# Fitting a nanobody to a charged helical surface

A surface where acidic and basic side chains mingle poses a chemical problem: a binder must displace water from charged groups, offer them partners in return, and fit the small nonpolar residues nearby. Here that surface belongs to an S-adenosyl-L-homocysteine hydrolase NAD binding domain-containing protein from Opisthokonta.

Target sequence: MAASKPAFKVADIGLAEFGRKEIIIAENEMPGLMAMREKYGPSKPLKGARIAGCLHMTIQTAVLIETLVELGAEVQWSSCNIFSTQDHAAAAIAAAGVPVYAWKGETDEEYEWCIEQVS

Starting nanobody: QVQLQESGGGLVQAGGSLRLSCAASGGTLGILSTGWFRQAPGKEREFVAASRRSGRTTYYADSVRGRFTISRDNAKNTVYLEMNSLKPEDTAVYYCAASDLVTADVDSEKKYKFWGQGTQVTVSS

Modelled complex:
């Protein structure tokens, strides 16, 4: 029996508060995504979708992830490269209850492990 | 720790209006989703309305859609439930709730971490 996967894995969950403040700022700079939440959020057009994402885990990606969840999707996420992760973005998303497996400076083995956790 | 306090409940005639307030302390509503739930005597607590932290996306139970409006004033750290066209069936204790989770399940009380003590609304016929 393989060990159960953790609910998330990030460099430092203590960064969640700073990450959240940055996400809120970024939301003001991404009006298209915010308009989609407002117009389509109540109808949950992505209800039943399971999305496993592998893209740079940045503040902007965090806004996208939260948009997908608000539209009804179940989301899990890993970074697509070992240097691109903003650790405070990863922490904020993990604290908001989304499975995320990403940190800056992963080894190649850790990177593969993170990808294996999503989906 | 976020604390929530409801006010504005009372007795009102059917067809009337009432505005509930929920003031938050120990944290900011600007980073929290909020919801209103209610529990009538002998019934399970049920979802009424929810607002995402921005206030731009709101949700309503079918039984209150078009009659109730959830809103928020982040500067006052307060969320409101404006209740119009009240019916005797709306009689209940109304609870304010908040969550730091992002979730599609805004109508699930299990997703809310912080709860007020409730305020009684009684609608007489």
């Amino acid at each position: 029996m393989a060990a159960s996967k953790p609910a998330f894995k990030v460099a430092d969950i203590g960064l969640a508060e700073f990450g959240r403040k940055e996400i809120i700022i970024a939301e003001n700079e991404m009006p298209g995504l915010m308009a989609m939440r407002e117009k389509y959020g109540p109808s949950k057009p992505l209800k039943g979708a399971r999305i496993a994402g592998c893209l740079h885990m940045t503040i902007q990606t965090a806004v996208l992830i939260e948009t997908l969840v608000e539209l009804g999707a179940e989301v899990q996420w890993s970074s697509c490269n070992i240097f691109s992760t903003q650790d405070h973005a990863a922490a904020a998303i993990a604290a908001a209850g989304v499975p995320v497996y990403a940190w800056k400076g992963e080894t190649d083995e850790e990177y593969e492990w993170c990808i294996e956790q999503v989906s | 720790q976020v604390q929530l306090q409801e006010s504005g409940g009372g007795l009102v005639q059917a067809g009337g209006s009432l505005r509930l307030s929920c003031a938050a302390s120990g944290g900011t509503l600007g980073i929290l989703s909020t919801g209103w739930f209610r529990q009538a005597p002998g019934k399970e607590r049920e979802f009424v309305a929810a607002s995402r932290r921005s206030g731009r996306t709101t949700y309503y139970a079918d039984s209150v859609r078009g009659r109730f409006t959830i809103s928020r004033d982040n500067a006052k750290n307060t969320v409101y439930l404006e209740m119009n066209s009240l019916k005797p069936e709306d009689t209940a204790v109304y609870y304010c709730a908040a969550s730091d989770l992002v979730t599609a399940d805004v109508d699930s009380e299990k997703k809310y971490k912080f709860w007020g003590q409730g305020t009684q609304v009684t609608v007489s016929s």

Every structure and binding effect described here is computed, and none is measured. Numbering is sequential along each chain, not an antibody scheme. Mutations always belong to the binder, and each variant is built on and compared with the current lead, initially the starting nanobody.

## A104N

In CDR3, A104 packs against target G72, and its backbone hydrogen-bonds to target K44. What does A104N do to predicted affinity?

It lowers it sharply. No reliable pose emerges, so contacts cannot explain why the larger, polar side chain fares poorly in this design.

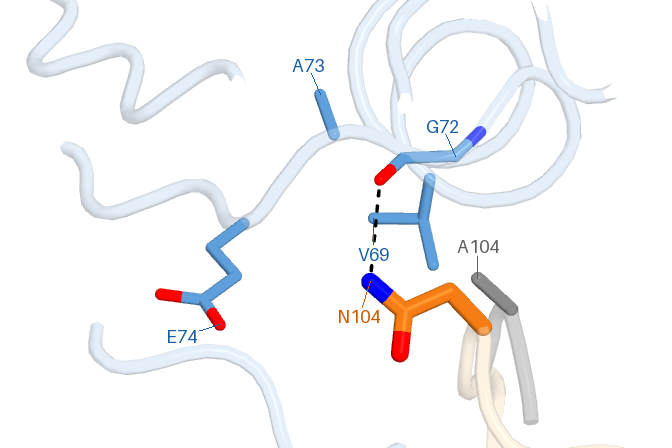
A104N near target V69, G72, A73 and E74, with the old side chain gray, the new one orange and target residues blue. Dashes in these pictures mark polar contacts in a single prediction; some don't hold up in repeat predictions, and the text doesn't count them.

## Y59G + T103V

Y59 in CDR2 rests on target G41 and P42, while T103 in CDR3 grazes target V69. With Y59G + T103V, is modelled binding tightened or loosened?

Greatly loosened, by the look of it, and the pose is uncertain. Losing the aromatic ring or the threonine hydroxyl could each be responsible.

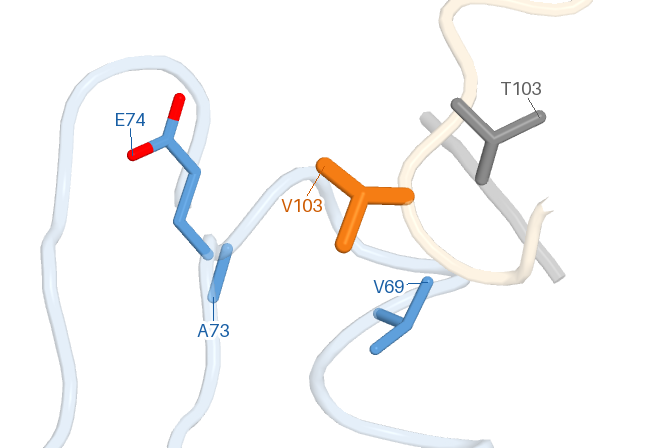
T103V near target V69, A73 and E74.

## V102D + A104L

V102 in CDR3 packs against target E66, V69 and A96, with a backbone-to-backbone hydrogen bond to A96. A104 contacts target K44 and G72. In the computational model, does V102D + A104L tighten or loosen the complex?

It loosens it greatly, leaving no dependable pose. Aspartate may be repelled by E66, or leucine may crowd its neighbours.

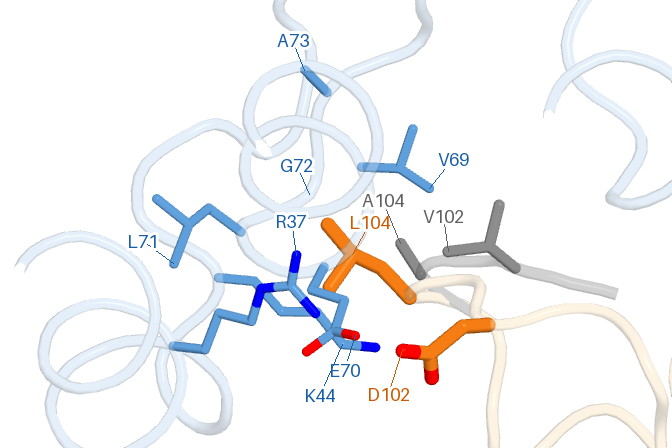
V102D + A104L near target K44, V69, E70 and G72.

## L101M

L101 in CDR3 only brushes target A95, A96 and G97. What does L101M do to predicted affinity?

It lowers it, and the binder's placement becomes uncertain. Such light contacts explain little, though branched leucine may support the loop better than flexible methionine.

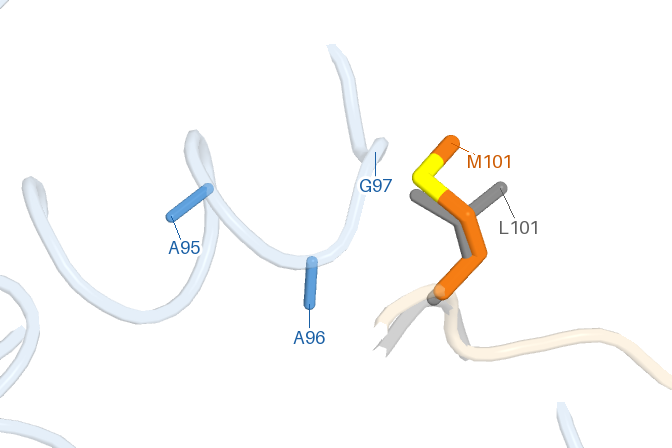
L101M near target A95, A96 and G97.

## D100F

D100 in CDR3 makes only glancing contact with target A96. With D100F, is modelled binding tightened or loosened?

Much loosened, it seems, with no trustworthy pose. Exchanging a small acid for a bulky ring may disturb the loop itself.

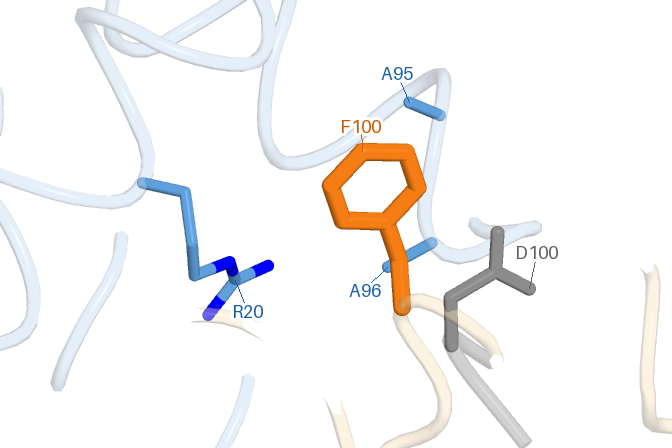
D100F near target R20, A95 and A96.

## L29Y + R52N

L29 in CDR1 has no lasting target contact. R52 in CDR2 packs against target E70 and forms a salt bridge with it. In the model, does L29Y + R52N tighten or loosen the complex?

It tightens it, and this variant becomes the current lead. N52 still packs against E70, now with a hydrogen bond, while Y29 finds no steady partner. Binder R53 gains packing on target R20, whereas Y59 loses target G41 and A104 loses target G72. The binder may be settling differently, but neither mutation can be credited alone.

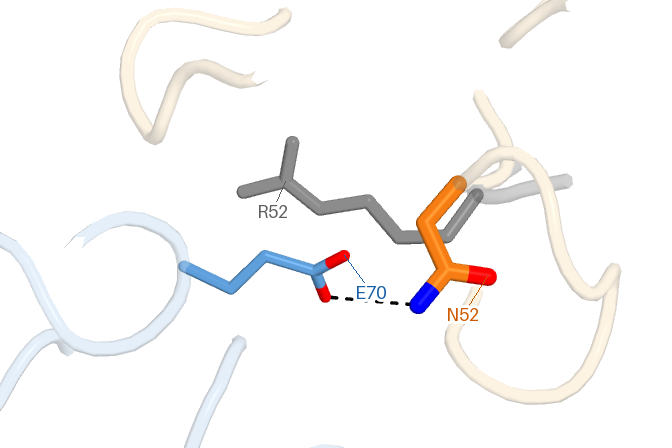
R52N beside target E70.

## T103V

T103 lies in faint contact with target V69. What does T103V alone do to predicted affinity?

It lowers it sharply, with no convincing pose. Valine has nearly threonine's shape, so the hydroxyl probably matters, perhaps within the loop. This mutation could also account for the loss with Y59G + T103V.

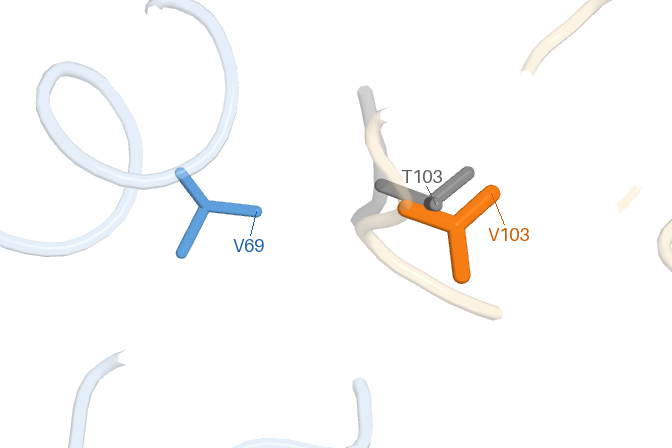
T103V beside target V69.

## I31T + L101D

I31 in CDR1 packs against target R20, and L101 now rests on target A96. With I31T + L101D, is modelled binding tightened or loosened?

Greatly loosened, apparently, and the pose is unresolved. Both mutations make a nonpolar contact polar, and either could be costly.

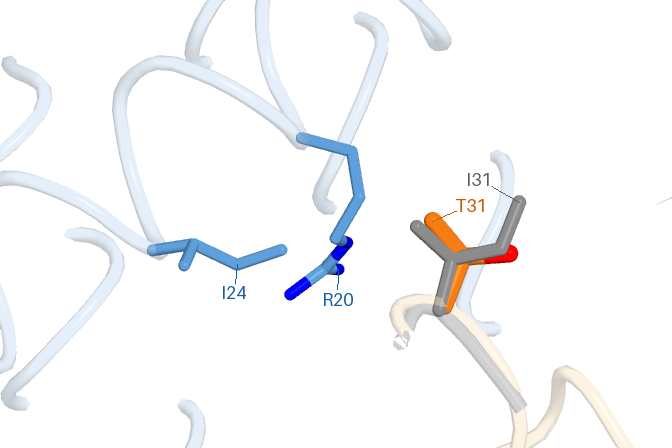
I31T near target R20 and I24.

## A104N

In the current lead, A104 packs against target K44 and hydrogen-bonds to it through its backbone. In the model, does A104N tighten or loosen this complex?

It tightens it, and the mutation is kept. N104 hydrogen-bonds to the backbone of target G41 and E70 and packs against K44, E70 and G72. Binder L32 gains target R20 and A96, and R53 packs on target I24 while escaping R20's like charge. Binder I31 and N52 lose their packing.

The same mutation weakened predicted binding in the starting design. L29Y + R52N may have positioned the loop so that the amide can reach backbone partners.

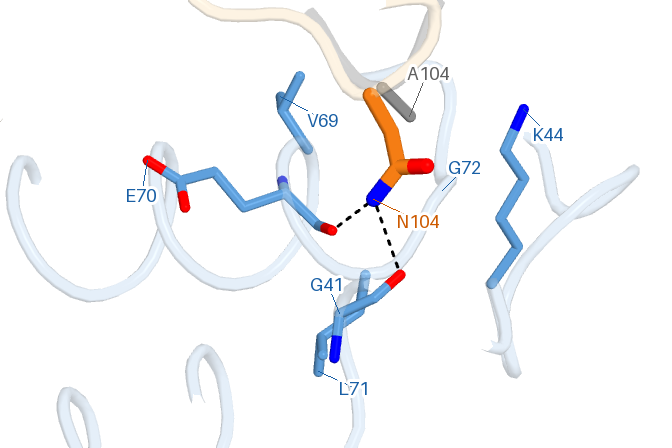
A104N near target G41, K44, E70 and G72.

## G55Y + T57S

In CDR2, G55 has no consistent target contact, while T57 hydrogen-bonds to the backbone of target R37 and E38 and packs on P42. What does G55Y + T57S do to predicted affinity?

It lowers it sharply, without a reliable pose. One mutation adds a ring and the other removes a methyl group, and this variant cannot separate their effects.

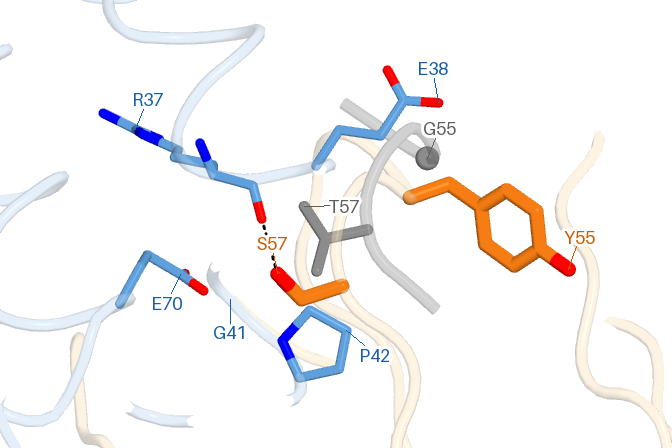
G55Y + T57S near target R37, E38, P42 and E70.

## R56K + N104L

R56 in CDR2 packs against target M34 and E38 and forms a salt bridge with E38. N104 bonds to the backbone of target G41 and E70. With R56K + N104L, is modelled binding tightened or loosened?

Much loosened, by the look of it, and the pose is doubtful. Lysine keeps the charge, but leucine cannot make side-chain hydrogen bonds, a plausible though unisolated cause.

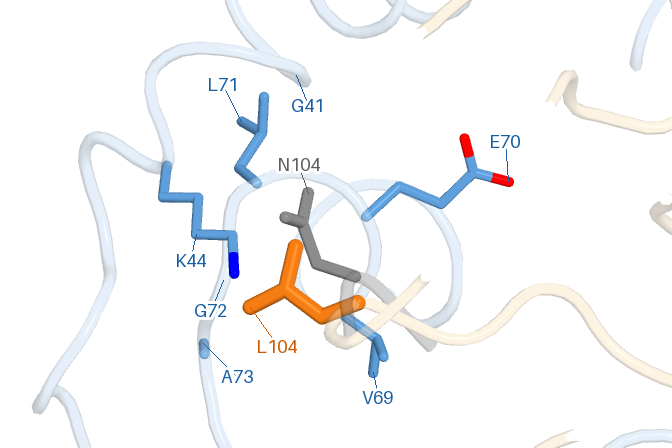
N104L near target G41, K44, E70 and G72.

## T57S + L101Y

T57 contacts target R37, E38 and P42, while L101 skims target A95, A96 and G97. In the model, does T57S + L101Y tighten or loosen the complex?

It loosens it greatly, with no settled pose. T57S has now appeared in two predicted losses, although tyrosine's bulk could also contribute.

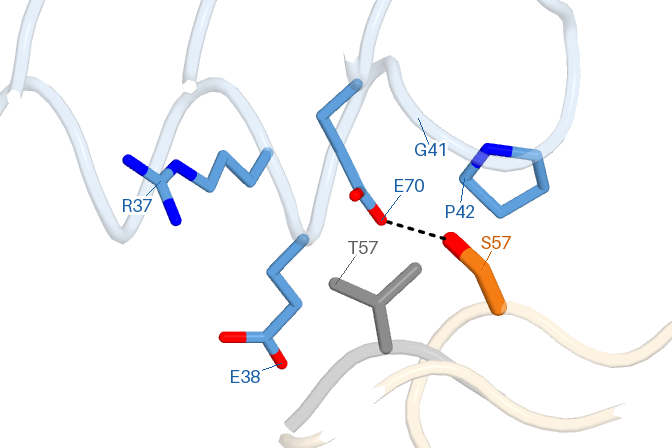
T57S near target R37, E38 and P42.

## Y29D + V102I

Y29 lightly touches target E17 and R20. V102 packs against target E66, V69 and A96. What does Y29D + V102I do to predicted affinity?

It lowers it. I102 keeps valine's contacts and adds target E70, but D29 sits near the like-charged target E17, and binder R56 loses target M34. Repulsion is a reasonable suspect, though isoleucine is not cleared.

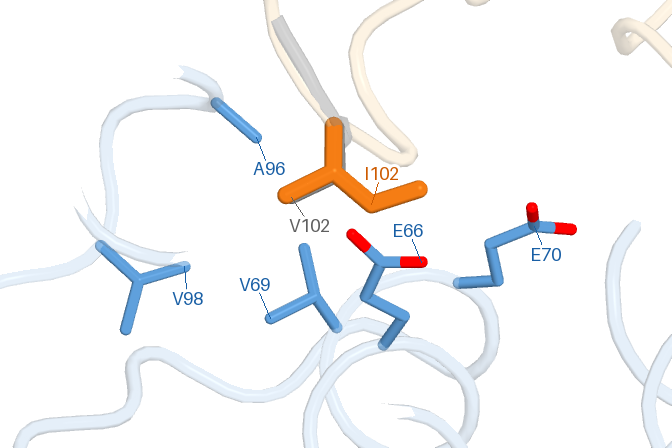
V102I near target E66, V69, E70 and A96.

## R56Y + L101Y

R56 packs on target M34 and pairs with E38, while L101 brushes target A95 to G97. With R56Y + L101Y, is modelled binding tightened or loosened?

Greatly loosened, it appears, with no dependable pose. Tyrosine cannot form the salt bridge, and a ring at 101 may fit poorly.

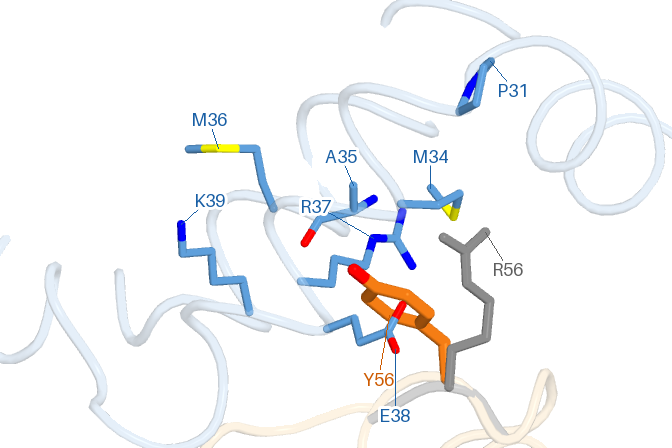
R56Y near target M34, R37 and E38.

## V102L + T103D

V102 sits against target E66, V69 and A96, and T103 grazes V69. In the model, does V102L + T103D tighten or loosen the complex?

It loosens it greatly, leaving the pose uncertain. Both positions lose a side chain that branches next to the backbone, which may reshape the loop. Aspartate also brings charge toward an acidic patch.

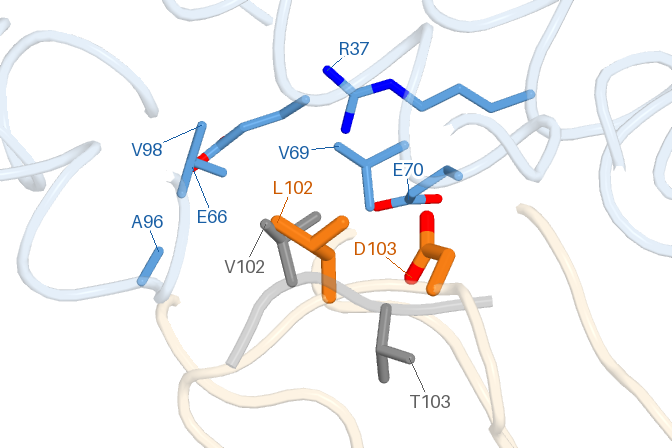
V102L + T103D near target E66, V69, E70 and A96.

## T57S

T57 bonds to the backbone of target R37 and E38 and packs on P42. What does T57S alone do to predicted affinity?

It lowers it sharply. S57 keeps the bond to R37 but loses E38 and P42, although binder N52 regains packing on target E70. Threonine's methyl probably supplies packing and orients the hydroxyl. This mutation may explain both earlier losses that included it.

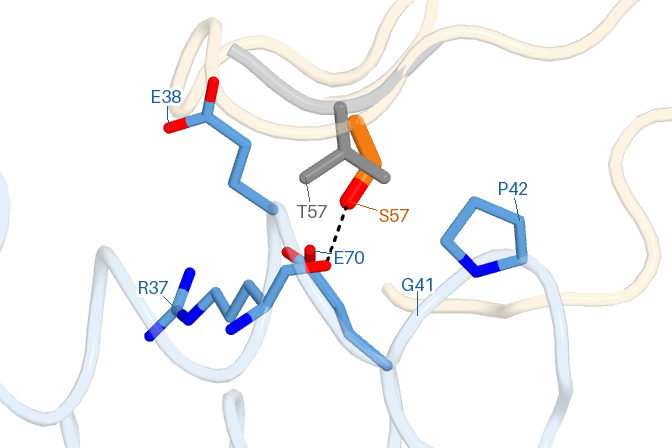
T57S near target R37, E38, G41 and P42.

## N52K + G55Y

N52 hydrogen-bonds to target E70, and G55 has no steady partner. With N52K + G55Y, is modelled binding tightened or loosened?

Greatly tightened, by the look of it, giving a new current lead. K52 forms a salt bridge with E70, while Y55 packs against target R37, E38 and E70 and hydrogen-bonds to E70. Binder S54 gains a hydrogen bond to R37, R56's backbone bonds to E38, and Y59 regains target G41. Binder L32 loses target A96, and R56 loses its packing.

The ring plausibly fills empty space while both new residues satisfy E70, though their shares are unknown. The earlier loss with G55Y + T57S now points more strongly to serine.

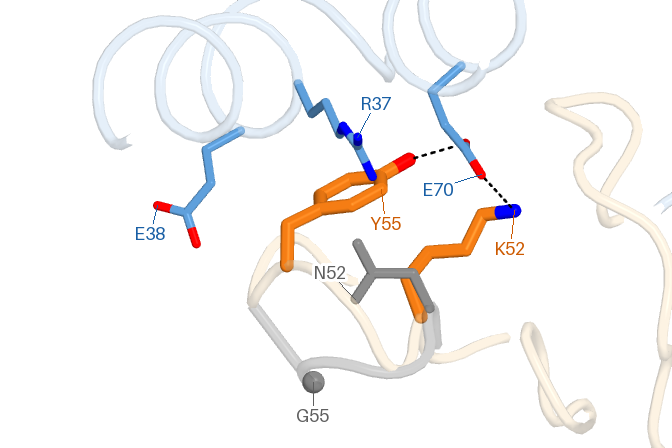
N52K + G55Y near target R37, E38 and E70.

## R56I + N104D

R56 holds target E38 by a salt bridge and a backbone hydrogen bond. N104 hydrogen-bonds to target G41, K44 and E70. In the model, does R56I + N104D tighten or loosen the complex?

It loosens it greatly. I56 keeps only the backbone bond, and D104 packs on target K44 and G72 without those hydrogen bonds, probably in part because aspartate cannot donate to backbone carbonyls. Binder K52 gains packing on E70 but nears the like-charged K44, Y59 loses target G41 and P42, and binder D105 loses its salt bridge with K44. Either mutation could drive the loss.

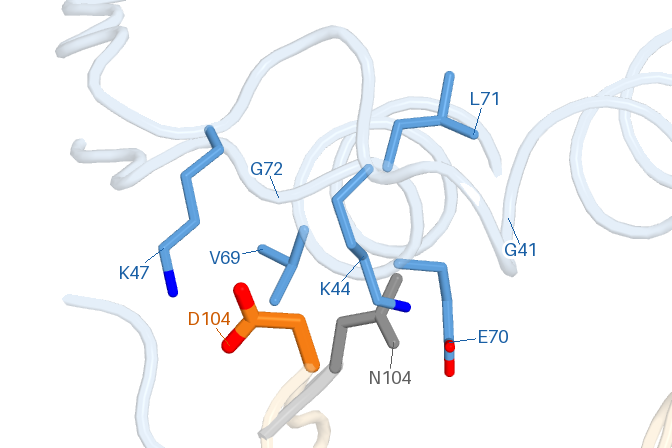
N104D near target G41, K44, E70 and G72.

## What this target wants from a binder

The best design carries L29Y, R52K, G55Y and A104N relative to the start. Its predicted binding is far stronger, and its interface is modelled confidently.

Final nanobody: QVQLQESGGGLVQAGGSLRLSCAASGGTYGILSTGWFRQAPGKEREFVAASKRSYRTTYYADSVRGRFTISRDNAKNTVYLEMNSLKPEDTAVYYCAASDLVTNDVDSEKKYKFWGQGTQVTVSS

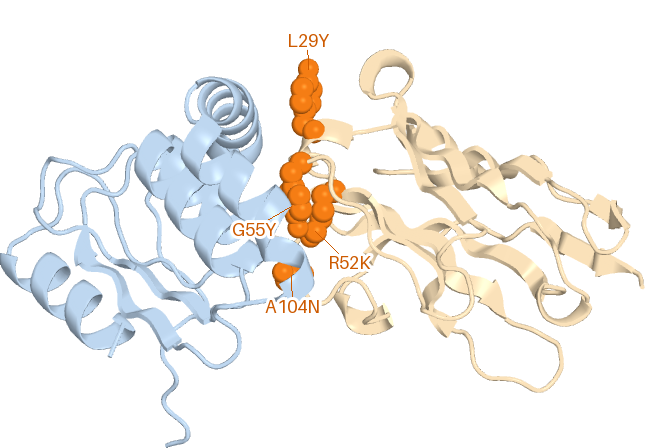
The final complex, with the target pale blue, the binder pale orange and side chains that differ from the start as orange spheres.

The predictions favor a CDR2 that pairs with the target's acids: K52 with E70, R53 with E27 and R56 with E38. They also favor a hydrogen-bonding aromatic at binder position 55, alongside lysine at 52, and threonine at 57, with Y59 covering target G41 and P42.

In CDR3, they favor compact, nonpolar V102 against target V69 and A96, threonine at 103, and an amide at 104 that can reach the target backbone, a benefit that depends on the rest of the design. Binder D105 pairs with target K44. In CDR1, Y29 packs on target E17 and K21, and L32 on target R20.

The clearest mutations to avoid are T57S, T103V, D100F and L101M, each unfavorable alone, even though the last three replace residues that hardly touch the target. Paired mutations also suggest, less firmly, avoiding acids near target E17, E66 and E70, and keeping the charge at binder position 56.